The target was 2-amino-4-hydroxy-6-hydroxymethyldihydropteridine pyrophosphokinase from Puniceicoccales.

Target sequence: MSLKNAYIALGSNLGDRMSHLRASLNELEMSGKIRIEAVSPVYNNPAVGLGNVPDFLNAVACVQTSLSPQELLRRCLSVEAVLGRVRTGQPASRTIDLDLLLYEDVQLDTPSLQLPHPRIEQRDFVARPLMDIAPGLLISGKLIESILSAIPAGRMSLWAETLR

Starting minibinder sequence: MKTRAELLEALYEALLEFIEGAKEDGVEYFDPQDFRAFVRYKFLEDEDFDDYVDLVKLFAREVDRNSKEYTLEEVVEEFEEFLEEQR

Here is the predicted structure of the unmutated complex.
């Protein structure tokens, strides 16, 4: 199988958020079928709603993989399910979000998977990190720079720590 | 442990609570990431926590699939339909 480029959005808003983001990258690589090629800066993204809800940390990773799009999705879901299982002695799939954004130039629209991810053009916490690691990226014929410039600025800020 | 019906009712109430808070923050459009964060926070110590989170992630995927920006009012109808499908 040839290696394919894919982009995965990372999010965590509970507990040691940086540790969860780092663990998700390690877990993705565990099978040997996924290699992390680049990781964006991390952004703090304020949660909307009740004032005590913790903010998200968001980032995007570029990976190389031999997995198909559906296999990669299943791997992301598996990593979500595993992380947090042994953290502080409490099992849970509650500490990390992994979303498949792009897989090469593949276009898919199935009940379980849409590629490109339908929200890239609407979410600064996805588009900004994508711009950071892939500034020449084309998504359905649009440059990521153009996509990002069309998204209203949010309240997101650069986080001090990095993942890699 | 809650029954399926009780879980779905608790999630419905959670959405309504979330929407009230979002309105107070001046938010116009629903973002599934924010609701997921709220659900994680609200049910953190609930023994059914994973079931709540799994359902909300499934709903988030459905919302994202439609490519539409939902207002806070529109999402209530979508969630009601979603919950009915999950019974």
């Amino acid at each position: 199988m040839s290696l394919k480029n894919a982009y995965i959005a990372l999010g965590s808003n509970l507990g040691d958020r940086m540790s969860h983001l780092r663990a998700s990258l390690n877990e993705l690589e565990m099978s040997g079928k996924i290699r992390i090629e680049a990781v964006s800066p991390v952004y703090n993204n304020p949660a909307v709603g009740l004032g005590n809800v913790p903010d998200f940390l968001n980032a995007v990773a570029c990976v190389q993989t031999s997995l198909s799009p559906q296999e990669l999705l299943r791997r992301c879901l598996s990593v979500e399910a595993v992380l947090g299982r042994v953290r502080t002695g409490q099992p849970a799939s509650r500490t990390i979000d992994l979303d498949l954004l792009l897989y090469e130039d593949v276009q898919l629209d199935t009940p379980s998977l849409q590629l490109p991810h339908p929200r890239i053009e609407q979410r600064d916490f996805v588009a900004r990190p994508l711009m950071d690691i892939a500034p020449g990226l084309l998504i359905s014929g649009k440059l990521i720079e153009s996509i990002l410039s069309a998204i209203p600025a949010g309240r997101m800020s650069l986080w001090a720590e990095t993942l890699r | 442990m809650k029954t399926r019906a009780e879980l779905l009712e608790a999630l419905y109430e959670a959405l309504l609570e979330f929407i009230e808070g979002a309105k107070e923050d001046g938010v116009e459009y629903f973002d599934p990431q924010d609701f997921r964060a709220f659900v994680r926070y609200k049910f953190l110590e609930d023994e059914d926590f994973d079931d709540y989170v799994d359902l909300v992630k499934l709903f988030a995927r459905e919302v994202d699939r439609n490519s539409k920006e939902y207002t806070l009012e529109e999402v209530v109808e979508e969630f009601e339909e979603f919950l009915e499908e999950q019974r």

Every structure and binding outcome here was predicted by computation, and nothing was measured.

For this binder, Glu17Arg with Arg40Pro was predicted to hinder binding severely. Glu17, in the first helix, had rested against target Leu50. Arg40, in the second, had hydrogen-bonded to target Asn13 and the Arg94 backbone and formed a salt bridge with Asp97. The mutant had no reliable pose, plausibly because proline cannot make those bonds and disrupts helices.

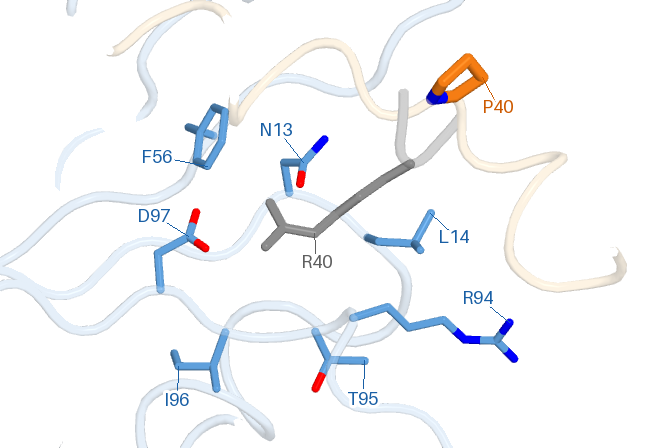
Arg40Pro on the earlier pose near target Asn13, Arg94 and Asp97, with the old side chain gray, the new one orange and target residues blue. Each close-up shows one of several predicted models, with close polar atoms joined by dashes; the text counts only contacts that most of the models share.

The mutant with Lys57Glu and Lys68Glu was a much weaker predicted hit than the best design so far. Lys57, in the third helix, had formed salt bridges with target Glu80 and Asp97, while the backbone of loop residue Lys68 bonded to target Arg119. No convincing complex emerged, perhaps because Glu57 would face like charges.

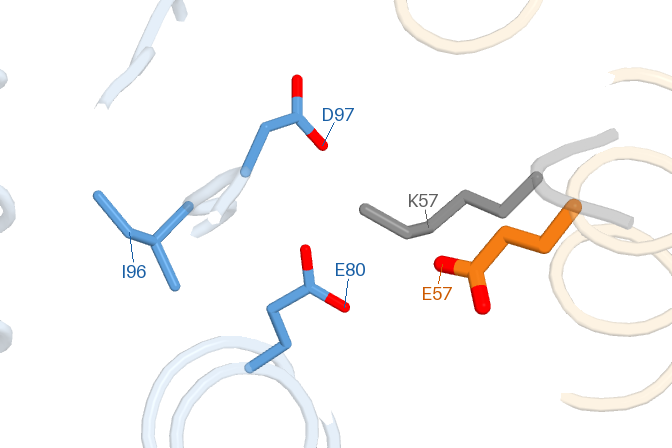
Lys57Glu with target Glu80 and Asp97.

Checked in silico, Arg40Glu with Leu44Ile looked like a large downgrade. The binder's Leu44, in a loop, had touched target Leu14, and the mutant could not be placed reliably. Isoleucine is a conservative replacement, so the charge reversal beside target Asp97 was the likelier cause.

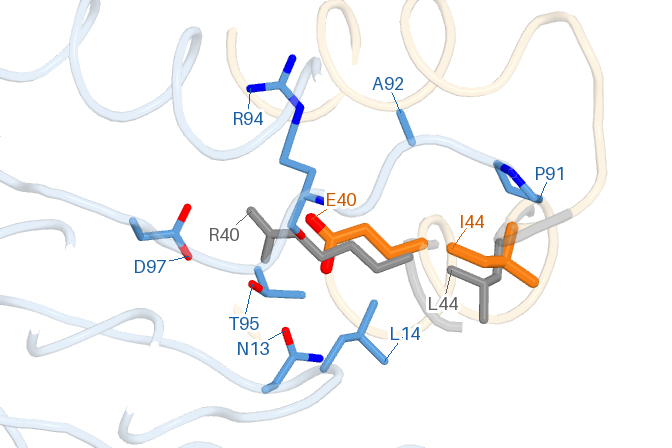
Arg40Glu and Leu44Ile with target Asn13, Leu14, Arg94 and Asp97.

Glu17Arg with Gln33Gly was predicted to hinder binding. Gln33, in the second helix, had lain against target Phe56 and Phe125 and hydrogen-bonded to Asn58. Glycine offers no side chain for either job, which may explain the uncertain pose, although Arg17 could also have contributed.

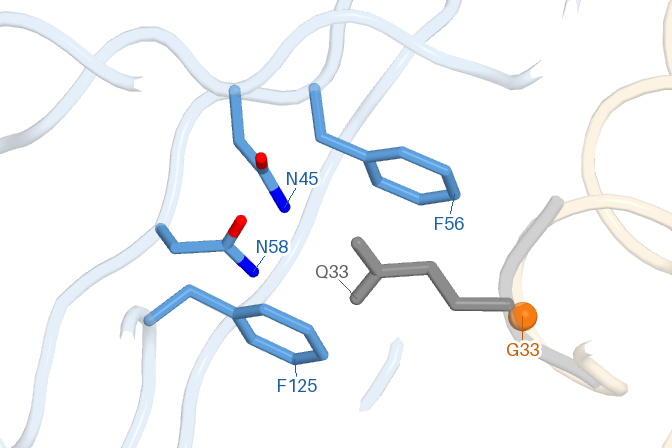
Gln33Gly with target Phe56, Asn58 and Phe125.

The binder with Asp34Ser and Asp64Tyr was a far weaker computed hit. Asp34, in the second helix, had touched target Val48. Asp64, in the third, had sat against target His117 and formed a salt bridge with Arg119. Tyrosine cannot supply that negative charge, one possible reason no dependable pose was found.

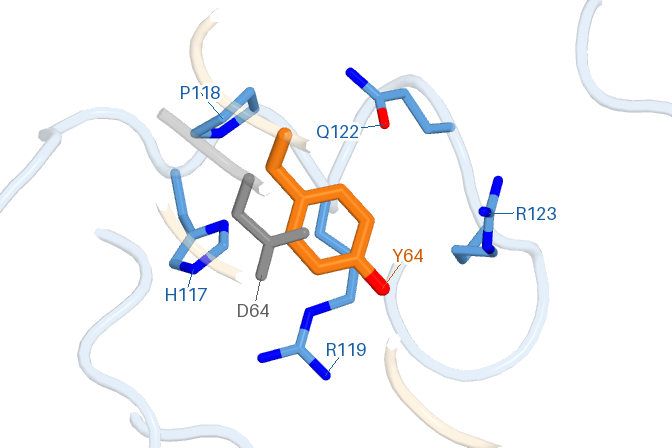
Asp64Tyr with target His117, Arg119 and Arg123.

In silico, Glu17Met with Tyr70Trp looked like a wash. Met17 let go of target Leu50, while Trp70 only grazed target Arg119 from a loop position that had made no lasting contact. Binder Phe49 and Arg65 also lost packing. Glu17's contact therefore seemed dispensable.

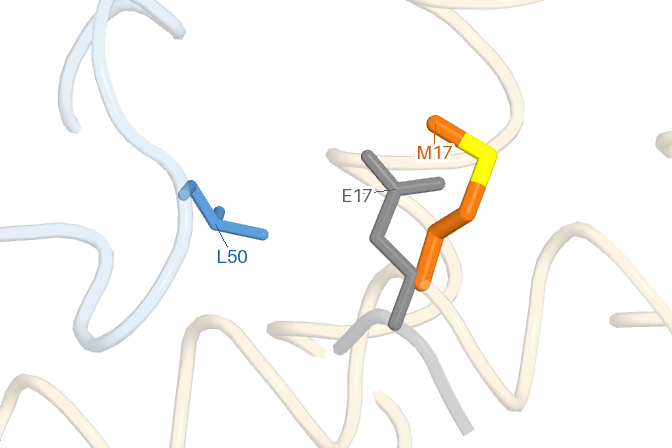
Glu17Met with target Leu50.

For this binder, Asp50Asn with Ser67Gly was expected to hinder binding. Position 50, in the third helix, went from brushing target Arg94 to brushing Gly84. Loop residue Ser67 had lightly touched target Pro118, Arg119 and Gln122, and Gly67 made a backbone hydrogen bond to Gln122. Binder Leu44 lost target Leu14, but salt bridges appeared elsewhere, so the contacts did not readily explain the decline.

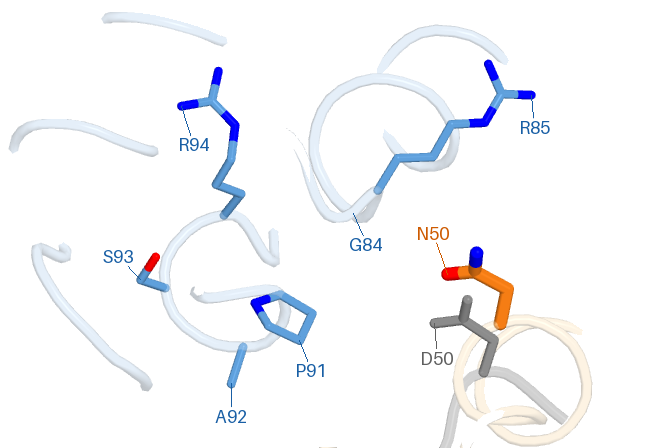
Asp50Asn with target Gly84 and Arg94.

The mutant with Ala37Leu and Arg40Tyr was a much weaker predicted hit. Ala37, in the second helix, had nestled against target Asn13 and Phe56, and the mutant found no trustworthy pose. Leucine may have been too bulky there, and tyrosine could not replace Arg40's salt bridge to target Asp97.

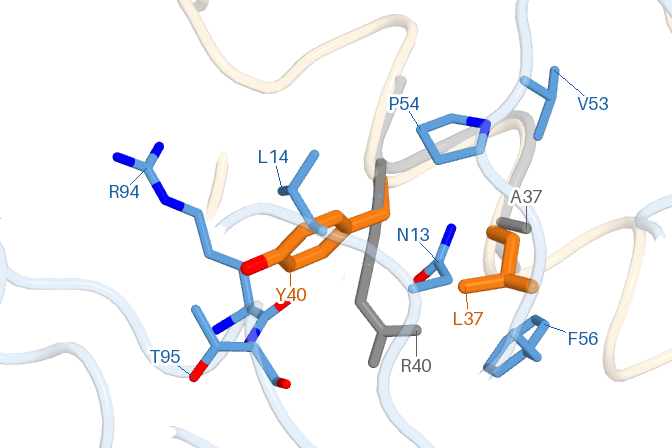
Ala37Leu and Arg40Tyr on the earlier pose, with target Asn13, Phe56 and Arg94.

Asp34Met with Asp64Phe looked like a downgrade in silico. Met34 traded target Val48 for Ala47, Leu50 and Phe56, while Phe64 still leaned on target Arg119 but without the salt bridge. Binder Gln33 and Val63 lost hydrogen bonds. The added hydrophobic contact, even with new salt bridges from binder Arg36 and Arg65, apparently did not repay these losses.

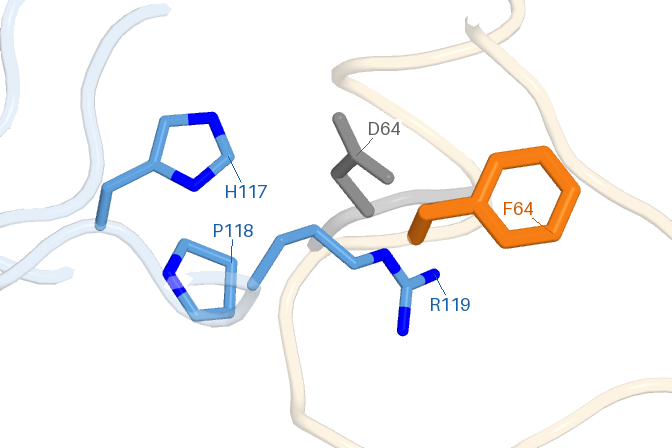
Asp64Phe with target His117, Pro118 and Arg119.

Gly21Gln with Arg40Val was predicted to hinder binding greatly. Gly21, in the first helix, had skimmed target Gly49 and Leu50, and the mutant had no credible pose. Glutamine may have crowded that loop, while valine could make none of Arg40's polar contacts. Every replacement of Arg40 had fared badly, though always alongside another mutation.

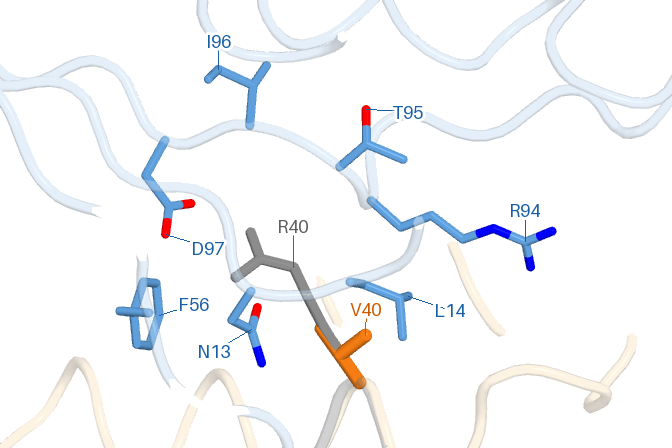
Arg40Val on the earlier pose, with target Asn13, Arg94 and Asp97.

The binder with Ser67Pro and Tyr70Thr was a predicted hit comparable to the best design so far. Pro67 turned light contacts into packing against target Pro118 and a backbone hydrogen bond to Gln122. Thr70, like the tyrosine, stayed clear of the target. This loop seemed tolerant of proline, but neither mutation was kept.

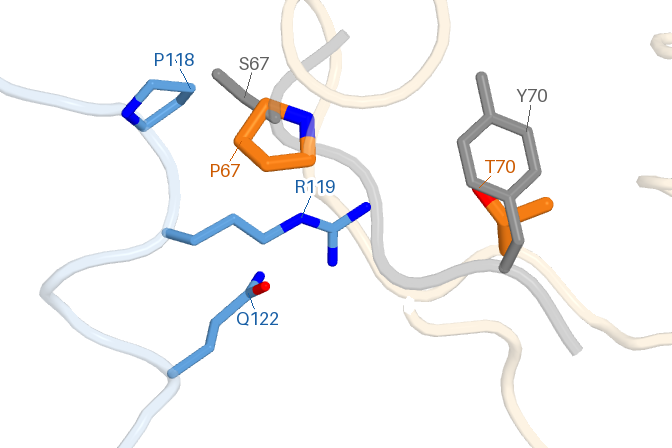
Ser67Pro and Tyr70Thr with target Pro118, Arg119 and Gln122.

Checked in silico, Asp25Glu with Ala37Gly looked like an upgrade. Glu25, in the first helix, kept aspartate's hydrogen bond to the target's Gly49 backbone and added packing there. Gly37 exchanged alanine's packing for a backbone hydrogen bond to target Asn13. Longer reach at 25 and a closer approach at 37 could each have helped. Both were carried forward in the new best design so far.

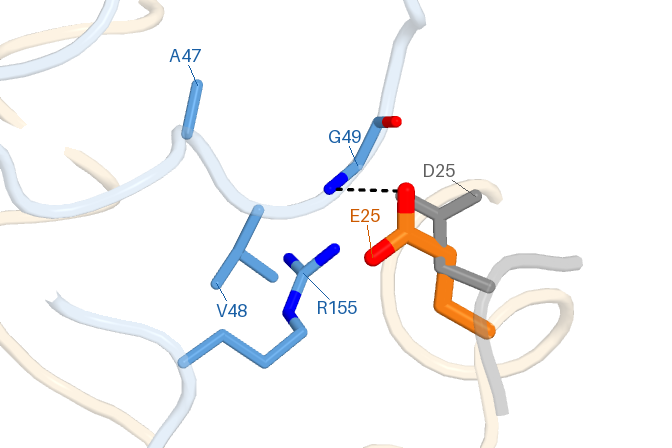
Asp25Glu with target Val48 and Gly49.

For this binder, Val27Met with Gly37Leu was predicted to hinder binding severely. Loop residue Val27 had touched target Val48, and Gly37 had bonded to target Asn13, but the mutant's placement was unreliable. Leucine at 37 had again accompanied a large loss, suggesting little room there, although Met27 might have shared the blame.

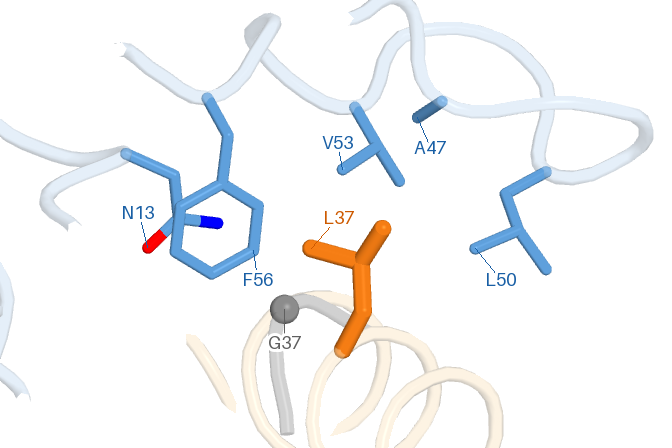
Gly37Leu with target Asn13, Val53 and Phe56.

The mutant with Arg36Tyr and Arg65Tyr was a far weaker computed hit. In the second helix, Tyr36 had a hydrogen bond to target Asp97 in place of arginine's salt bridges to Asp97 and Asp99. In the third, position 65 shifted from target Pro111 to Leu113, Gln114 and Pro118. Binder Asp31 also lost packing against target Arg123 and Phe125. Broader aromatic contact was probably a poor exchange for charge pairing.

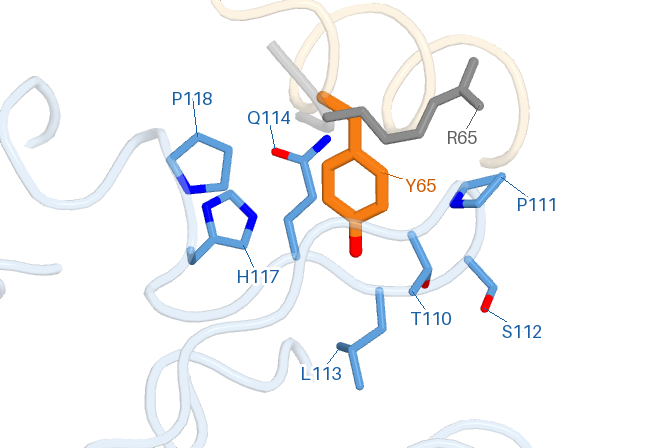
Arg65Tyr with target Pro111, Leu113, Gln114 and Pro118.

In silico, Asp31Glu with Asp50Asn looked like an upgrade. Loop residue Glu31 preserved the salt bridge to target Arg123 and the packing on Arg123 and Phe125, while Asn50 settled against target Arg94, which aspartate had only brushed. Binder Asp64 gained a salt bridge to Arg123 as Glu69 lost one, and the Val63 and Lys68 backbones bonded to target Arg119. Asn50 had earlier accompanied a decline, so its value may depend on context. Both mutations were kept.

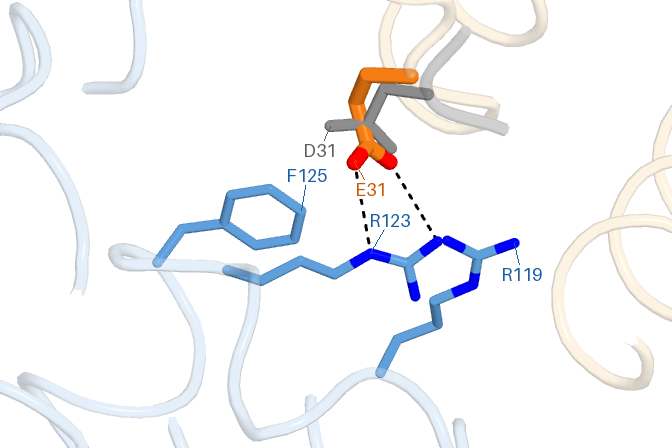
Asp31Glu with target Arg119, Arg123 and Phe125.

Glu31Tyr with Arg65Asn was expected to hinder binding greatly. Glu31 had paired with target Arg123, and Arg65 by now formed a salt bridge with target Asp109 and hydrogen bonds to the Thr110 and Pro111 backbones. Both replacements removed a complementary charge, which may be why no reliable complex was found.

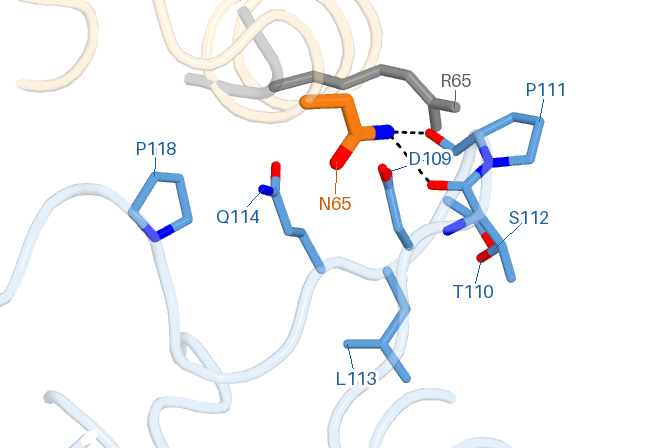
Arg65Asn with target Asp109, Thr110 and Pro111.

The binder with Leu44Glu and Glu69Pro was a stronger predicted hit than the best design so far. Glu44 packed against target Leu14, which leucine by then only grazed. Loop residue Pro69 gave up glutamate's contact with target Gln122 and lightly touched Arg119. Binder Phe49 regained target Arg94, and the Asn66 backbone bonded to Arg119. Proline may have steadied the loop, though the mutations' effects could not be separated. Both were kept.

This was the best design overall, predicted to bind far better than the start through a confidently modelled interface. It carried Asp25Glu, Asp31Glu, Ala37Gly, Leu44Glu, Asp50Asn and Glu69Pro.

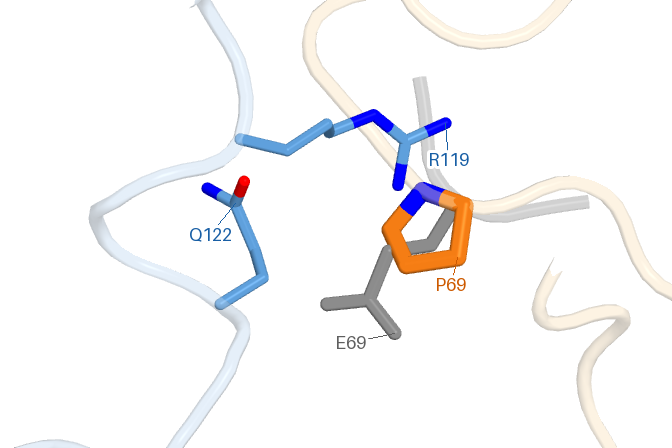
Glu69Pro with target Arg119 and Gln122.

Final sequence: MKTRAELLEALYEALLEFIEGAKEEGVEYFEPQDFRGFVRYKFEEDEDFNDYVDLVKLFAREVDRNSKPYTLEEVVEEFEEFLEEQR

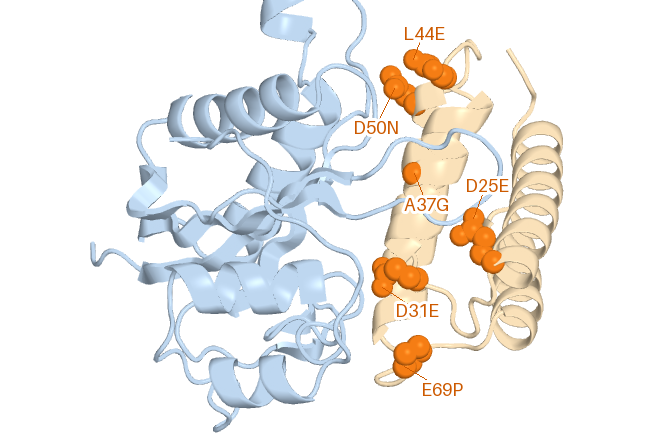
The final complex, with the target pale blue, the binder pale orange and side chains that differ from the start as orange spheres.

Because mutations came in pairs, the preferences at single positions remained inferences. The predictions favored complementary charge: binder Arg36, Arg40 and Lys57 around target Asp97, with Lys57 also reaching Glu80; binder Arg65 at target Asp109; and acidic side chains at binder positions 31 and 64 facing target Arg123 and Arg119.

They also favored a close fit along the second helix, with binder Gln33 against target Phe56, Phe125 and Asn58, glycine at 37 beside target Asn13, and binder Tyr41 against target Asn52 to Pro54. Around this core, binder Glu25 and Val27 met the target's Val48 loop, binder Phe49, Asn50, Val53 and Asp54 gathered at target Arg94, and backbone groups between binder positions 63 and 68 bonded to target Arg119. The changes to avoid, by these predictions, were bulk at position 37, removal of the Gln33 side chain, and reversing the paired charges or trading them for neutral or aromatic groups.